Substitutions in a nanobody designed against a molybdopterin synthase sulfur carrier subunit

The target was the molybdopterin synthase sulfur carrier subunit from Flavobacteriaceae.

Target sequence: MEVKLIYHGKLAELMKFATEPFHTEALTAADLSSELLKLHPELANSTFQLAQKNAIISGHDPISEGTIDIFPPFSGG

Starting nanobody, numbered sequentially rather than by an antibody scheme: QVQLQESGGGLVQAGGSLRLSCAASGNTLRIYPMGWYRQAPGKEREFVAAIDNDGDTYYADSVKGRFTISRDNAKNTVYLQMNSLKPEDTAVYYCASLIEGYWGQGTQVTVSS

Here is the predicted structure of the unmutated complex.
């Protein structure tokens, strides 16, 4: 499936770009995050959250084609 | 709901070894990428090591060759074997999930010269 990854805040600065088209065979957010770590090991420097359709998705949640937002950690949590 | 609990910290002489454990409760973490981070007084928290859900490992340059991350999915536990410890490794060590940002409360490691 085809996804469009959007890196937000300090993650965009870390990556040196904000947007990445990506072909994935991952079915869940956790599997996708593992693929992203292999592609961009610098993502290990911080935790992150994935969102799709204006909702934060859990590691067990399915992903679908389209835009996936990647956020740095929020304070307090 | 996932809770993480670190253990295995303590005081050790330079050149010594420690093994940290991170036990997860609640949902299994066997499909999550996991990491160890550390924070020394007056410094920002820094990355130490990570292991993805396929078992591939990633290390900060400062610990490469001395520290080993591993996981036991049957026990929902992640480990950090720390060898050849240096005073510069003194910090609170935190276990975290790389996605969703679950964090443990930390375990103190103090390396005396």
């Amino acid at each position: 499936m085809e996804v469009k990854l959007i890196y937000h805040g300090k993650l965009a600065e870390l990556m040196k770009f904000a947007t990445e088209p990506f072909h994935t065979e991952a079915l869940t957010a956790a599997d996708l995050s593992s693929e992203l770590l292999k592609l961009h090991p610098e993502l290990a420097n911080s935790t992150f959250q994935l969102a799709q359709k204006n909702a934060i998705i859990s590691g067990h949640d399915p992903i679908s084609e389209g835009t996936i937002d990647i956020f740095p950690p929020f304070s307090g949590g | 709901q996932v809770q993480l609990q670190e253990s295995g910290g303590g005081l050790v002489q330079a050149g010594g070894s420690l093994r940290l454990s991170c036990a997860a409760s609640g949902n299994t973490l066997r499909i999550y990428p996991m990491g160890w981070y550390r924070q020394a007084p007056g410094k920002e928290r820094e990355f130490v090591a990570a292991i993805d859900n396929d078992g591939d490992t990633y290390y900060a340059d400062s610990v490469k060759g001395r520290f080993t991350i591993s996981r036991d999915n049957a026990k929902n536990t992640v480990y950090l074997q720390m060898n050849s410890l240096k005073p510069e490794d003194t910090a609170v060590y935190y276990c975290a999930s790389l996605i969703e940002g679950y964090w443990g409360q930390g375990t103190q490691v103090t390396v005396s010269s």

All structures and changes in binding described here were predicted by computation, and none was confirmed by measurement.

Candidate 1. S97G, in the binder's CDR3, worsened predicted affinity for the target. Both serine and glycine only grazed target T47, but nearby binder I99 lost its packing against target A29 and L50 and met A30 instead. Glycine makes a backbone more flexible, which may have unsettled the loop. The starting sequence remained the working design.

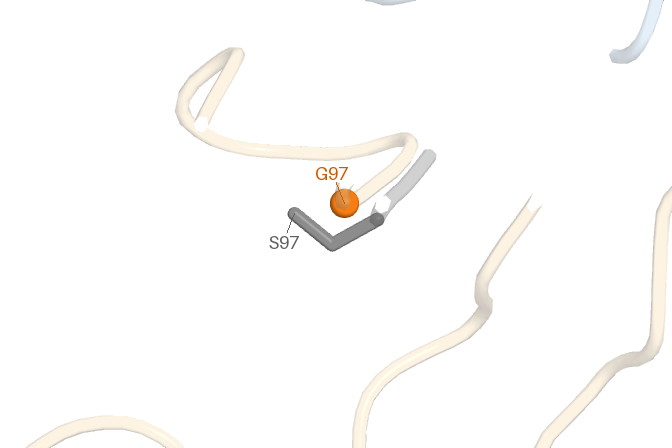
S97G is shown with no target residue close enough to draw; in the close-ups, old side chains are gray, new ones orange and target residues blue. The close-ups each come from a single predicted structure, whose polar contacts are dashed; the description keeps to bonds found in a majority of the models.

Candidate 2. L98I, also in CDR3, was classed as affinity-enhancing in the prediction. Leucine had packed against target L37 and A44. Isoleucine kept L37, exchanged A44 for F48 and preserved the backbone hydrogen bond to F48, while binder P33 gained contact with L37. Isoleucine branches closer to the backbone and favors an extended chain, which may have suited both this hydrophobic patch and the backbone pairing. L98I was carried into the working design.

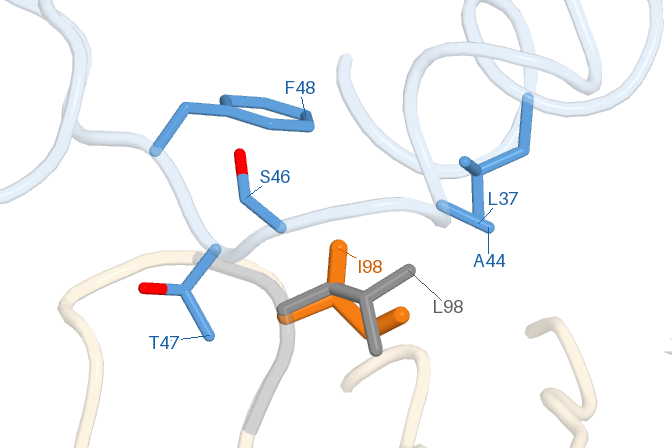
L98I is shown with target L37, A44, S46, T47 and F48.

Candidate 3. For D54F with D56Y, both in CDR2, predicted binding was much lower. Each aspartate had formed a salt bridge with K38 on a target helix. The variant could not be placed reliably on the target, so its contacts were unknown. Replacing negative charges with bulky rings probably suited the lysine poorly, although the effects of the two substitutions could not be separated. Both aspartates were retained.

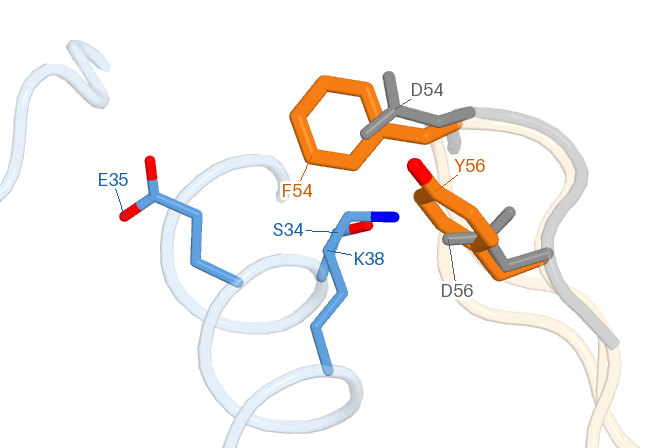
D54F and D56Y are overlaid on the earlier design's pose, near target S34, E35 and K38.

Candidate 4. Benchmarked against the working design, the CDR3 variant I99V ranked far lower for predicted binding. Isoleucine had packed against target A29 and S33, in a helix, and L50, in a strand. No dependable binding mode emerged with valine. It has the same branching but one carbon fewer, so it may have been too short to span these residues. I99 stayed.

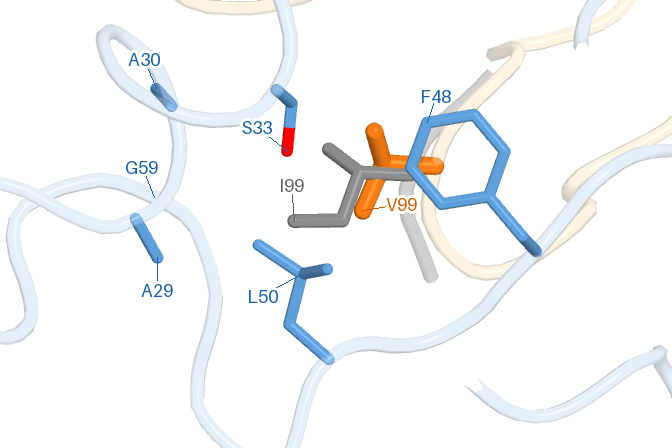
I99V is shown with target A29, A30, S33, F48, L50 and G59.

Candidate 5. The variant combining N53E in CDR2 with the reversion I98L showed greatly reduced binding in the model. Binder N53 had hydrogen-bonded to target D31 and the backbone of A30, and to S34 through its own backbone. The variant's position on the target was uncertain. Glutamate would bring a negative charge near D31, and leucine had already been less favored at 98, so both substitutions may have contributed. Neither was kept.

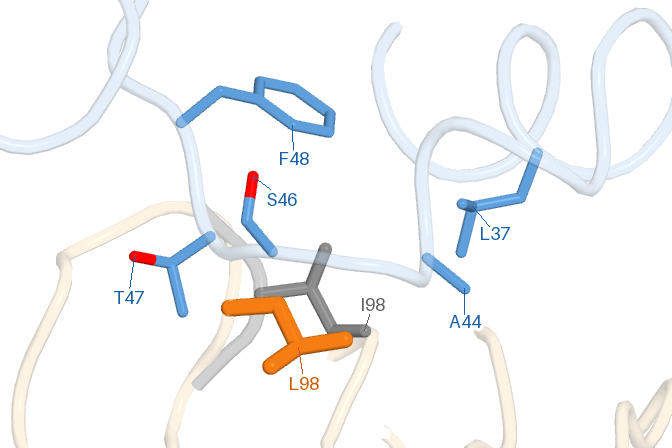
I98L is overlaid on the earlier design's pose, with target L37, A44, S46, T47 and F48.

Candidate 6. With Y58L in CDR2, predicted affinity worsened sharply. The tyrosine had rested against target L37, and the leucine variant gave no reliable complex. Leucine is hydrophobic too, so the result suggested that the reach or flat shape of the ring mattered beyond its nonpolar character. The working design was unchanged.

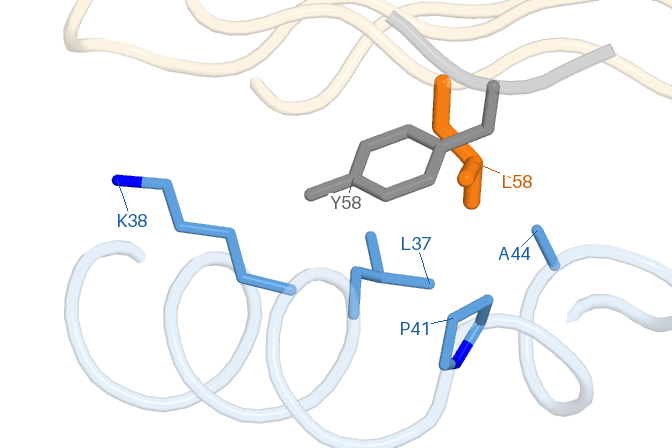
Y58L is shown with target L37, K38, P41 and A44.

Candidate 7. Y32D, in CDR1, was predicted to be strongly affinity-reducing. Tyrosine had packed against target A30, G59 and H60 and hydrogen-bonded to S58 and the backbone of G59. The model could not settle on a placement for the variant. A short, charged aspartate would be unlikely to cover the same surface along this target loop. Y32 was retained.

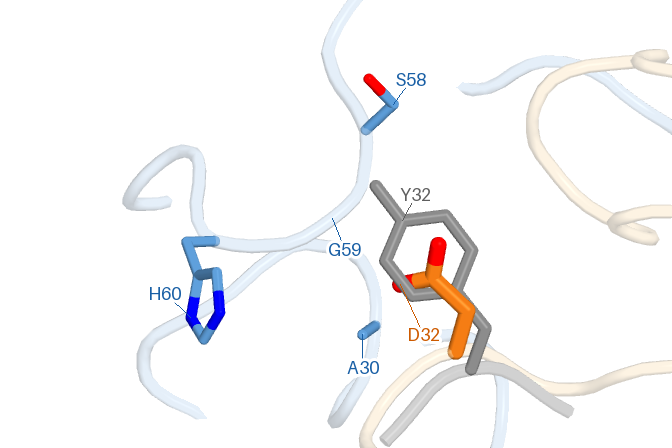
Y32D is shown with target A30, S58, G59 and H60.

Candidate 8. For D54S, computed binding was much lower. Aspartate's packing and salt bridge with target K38 gave way to a hydrogen bond from serine. Elsewhere, binder Y32 lost its hydrogen bonds to target S58 and G59, and binder I99 left L50 while gaining A30 and F48. Together with candidate 3, this suggested that position 54 needed a negative charge, for which a neutral hydrogen bond was a poor replacement. D54 stayed.

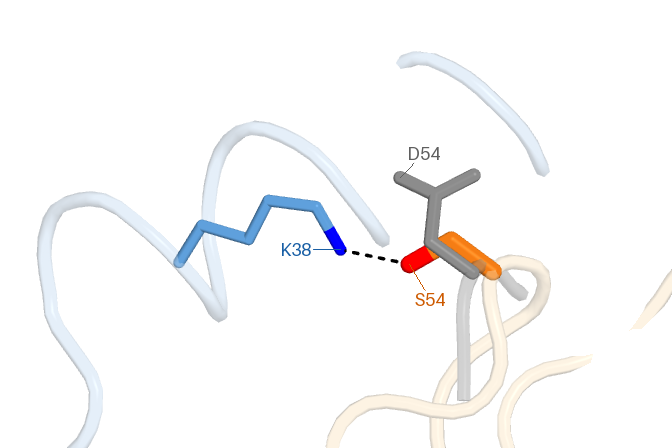
D54S is shown with target K38.

Candidate 9. Against the working design, the variant with Y58W and the CDR3 substitution E100Q ranked far lower for predicted binding. Binder Y58 had contacted target L37, while binder E100 had paired its backbone with F48 and hydrogen-bonded to S58 and the backbone of G59. No trustworthy arrangement was found for the variant. Tryptophan may have been too bulky, or glutamine a weaker hydrogen-bond acceptor than glutamate, but the paired change could not distinguish these explanations. Both substitutions were discarded.

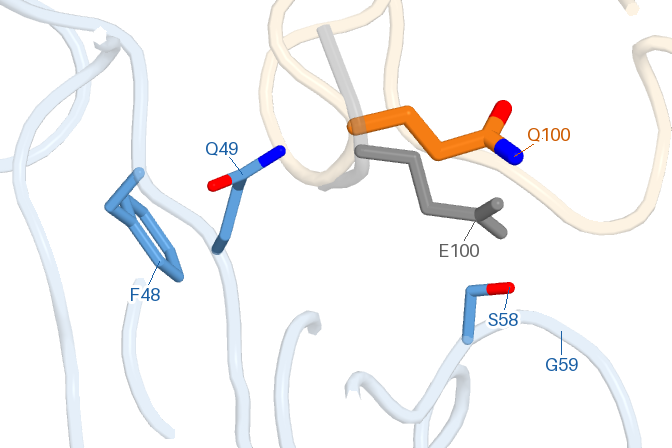
E100Q is shown with target F48, Q49, S58 and G59.

Candidate 10. The Y58D variant showed greatly reduced predicted binding. Its placement was unreliable, so nothing could be said of what replaced the tyrosine's contact with target L37. Aspartate removed the ring and would put a charge beside a hydrophobic residue, a likely mismatch even with target K38 nearby. Tyrosine remained in the working design.

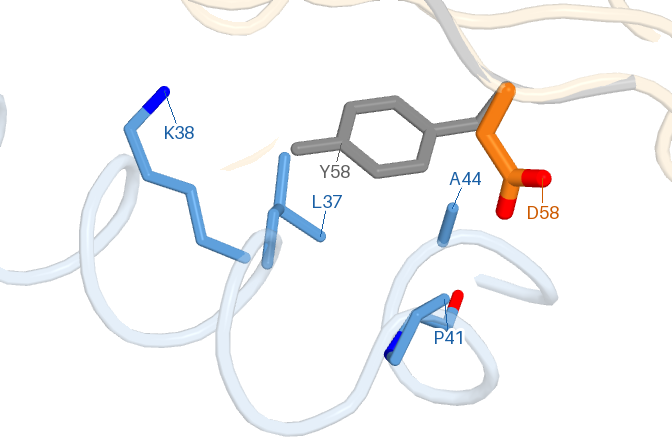
Y58D is overlaid on the earlier design's pose, with target L37, K38, P41 and A44.

Candidate 11. G101Q, in CDR3, worsened predicted affinity. Glycine had only brushed target T47 and F48, whereas glutamine packed against Q49 and P73. Binder Y37 gained contact with target T47, and binder I99 gained A30 and F48 but lost L50. Added contacts were therefore no guarantee of improvement. Making room for a side chain may have displaced I99, whose loss of L50 had also accompanied the declines in candidates 1 and 8. G101 was kept.

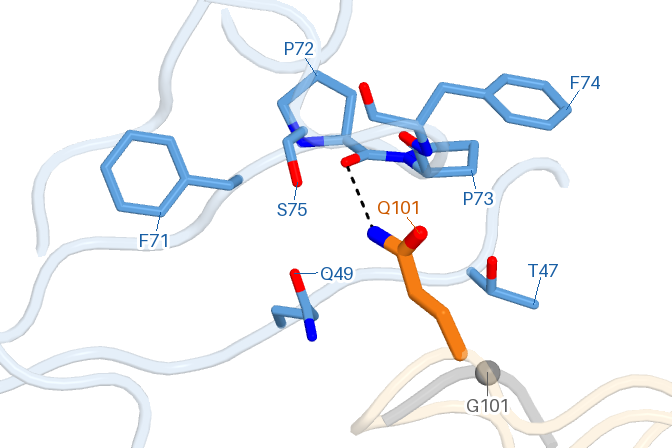
G101Q is shown with target T47, Q49 and the stretch from F71 to S75.

Candidate 12. T28N with Y32K, both in CDR1, was classed by the prediction as strongly affinity-reducing. Binder T28 had made only marginal contact with target H60, while Y32 had engaged A30 and the loop from S58 to H60. The variant had no well-defined position on the target. In view of Y32D, loss of the ring was the likelier cause, though T28N was not tested alone. The working design stood.

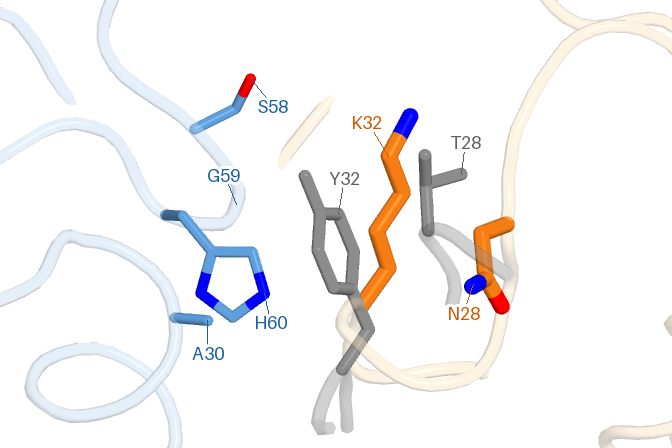
Y32K and T28N are shown with target A30, S58, G59 and H60.

Candidate 13. For D52N, in CDR2, predicted binding was much lower. Aspartate had packed against target S34 and formed a salt bridge with K38. Asparagine gave up the bridge, hydrogen-bonded to S34 and packed against S34 and L37. Binder N53 also lost its hydrogen bond to target D31, and binder Y32 lost those to S58 and G59. The amide may have disturbed its neighbor N53 while offering nothing to K38; the result did not establish that charge itself was required. D52N was dropped.

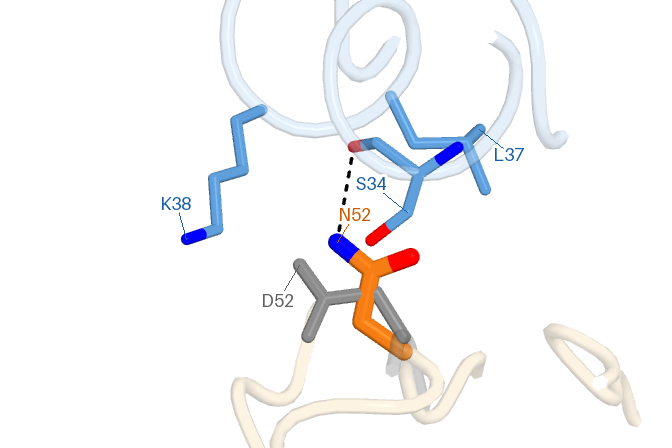
D52N is shown with target S34, L37 and K38.

Candidate 14. Compared with the working design, the Y58V variant ranked far lower for predicted binding. It gave no credible pose, and the small valine probably could not cover target L37 as tyrosine had. Leucine, aspartate and tryptophan, the last alongside E100Q, had fared similarly, which pointed to a specific fit for the tyrosine ring. Y58 stayed.

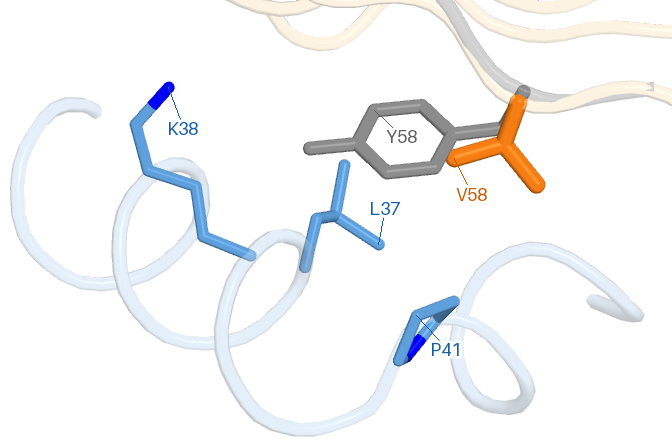
Y58V is overlaid on the earlier design's pose, with target L37, K38 and P41.

Candidate 15. The S97T variant showed improved predicted binding. Threonine, like serine, hardly reached target T47. Binder Y37 gained packing against target S46, but binder Y32 lost its hydrogen bonds to S58 and G59, and binder E100 lost its bond to S58. These contacts did not explain the gain. With glycine less favored than serine and threonine more so, a branched side chain may have helped by steadying CDR3. S97T joined the working design.

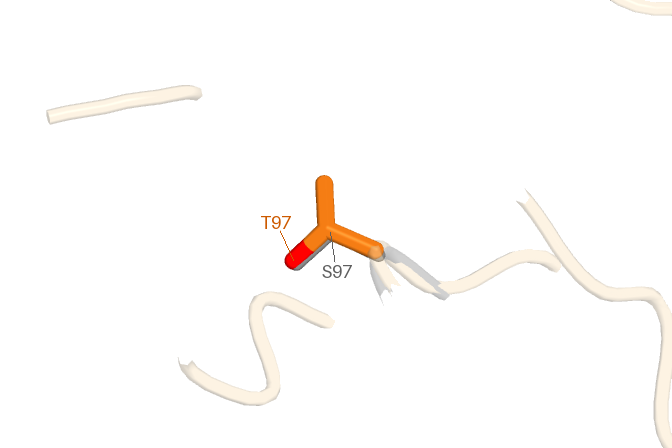
S97T is shown, with no target residue near enough to draw.

Candidate 16. With I31G in CDR1 and D52L in CDR2, predicted affinity improved. Binder I31 had packed against target A30 and H60, whereas glycine only skimmed A30, D31 and S34. Leucine at 52 gave up the salt bridge but packed against target S34, L37 and K38. Binder T28 gained a backbone hydrogen bond to H60, and binder Y32 gained packing against H60 and recovered its bond to G59. Packing was lost between binder P33, Y37 and F47 and target S33, S46 and N45, respectively. Glycine may have let CDR1 settle closer, and leucine may have supplied nonpolar coverage that asparagine lacked, but neither could be credited alone. Both were carried forward.

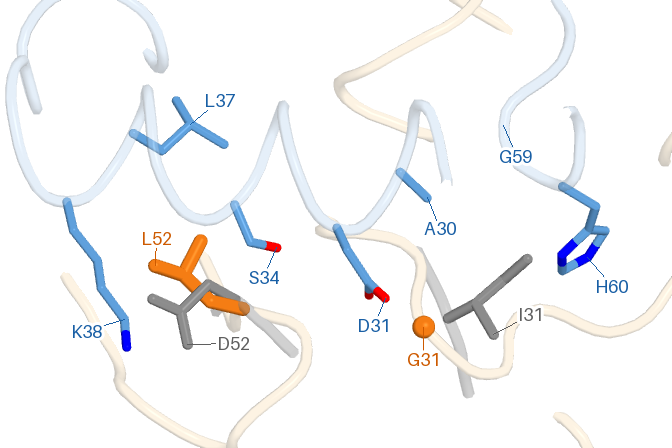
D52L and I31G are shown with target A30, D31, S34, L37, K38, G59 and H60.

The best design overall was candidate 16, carrying I31G, D52L, S97T and L98I. It ranked far above the start for predicted binding, and its interface was modelled with confidence.

Final sequence: QVQLQESGGGLVQAGGSLRLSCAASGNTLRGYPMGWYRQAPGKEREFVAAILNDGDTYYADSVKGRFTISRDNAKNTVYLQMNSLKPEDTAVYYCATIIEGYWGQGTQVTVSS

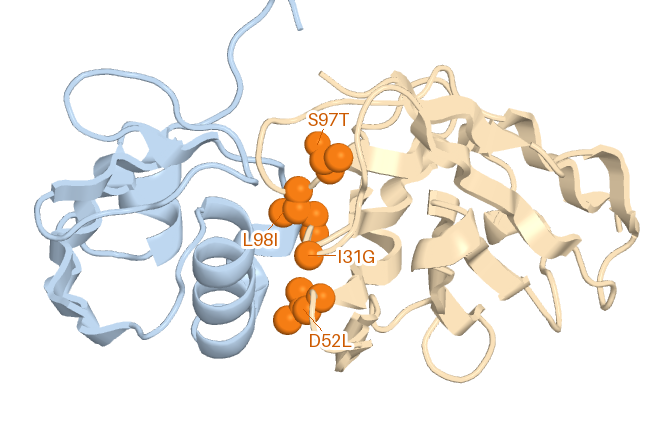
The whole final complex is shown with the target pale blue, the binder pale orange and the side chains that differ from the start as orange spheres.

The predictions favored hydrophobic coverage of target L37, F48 and L50, flanked by specific polar partners. In the binder's CDR3, this meant isoleucine at 98 against L37 and F48, isoleucine at 99 reaching L50, and backbone hydrogen bonds from 98 and 100 to F48, with threonine at 97 and glycine at 101 on either side. In CDR2, they favored aspartates at 54 and 56 facing target K38, asparagine at 53 bonding to D31 and S34, and tyrosine at 58, which ended up against P41. Leucine at 52 was favored in combination with glycine at 31. In CDR1, tyrosine at 32 suited target G59 and H60.

The predictions argued against replacing either of those tyrosines, shortening I99, neutralizing D54, or placing asparagine at 52, glycine at 97 or glutamine at 101. Support for D56, N53 and the glutamate at 100 was less direct, because each was changed only alongside another residue.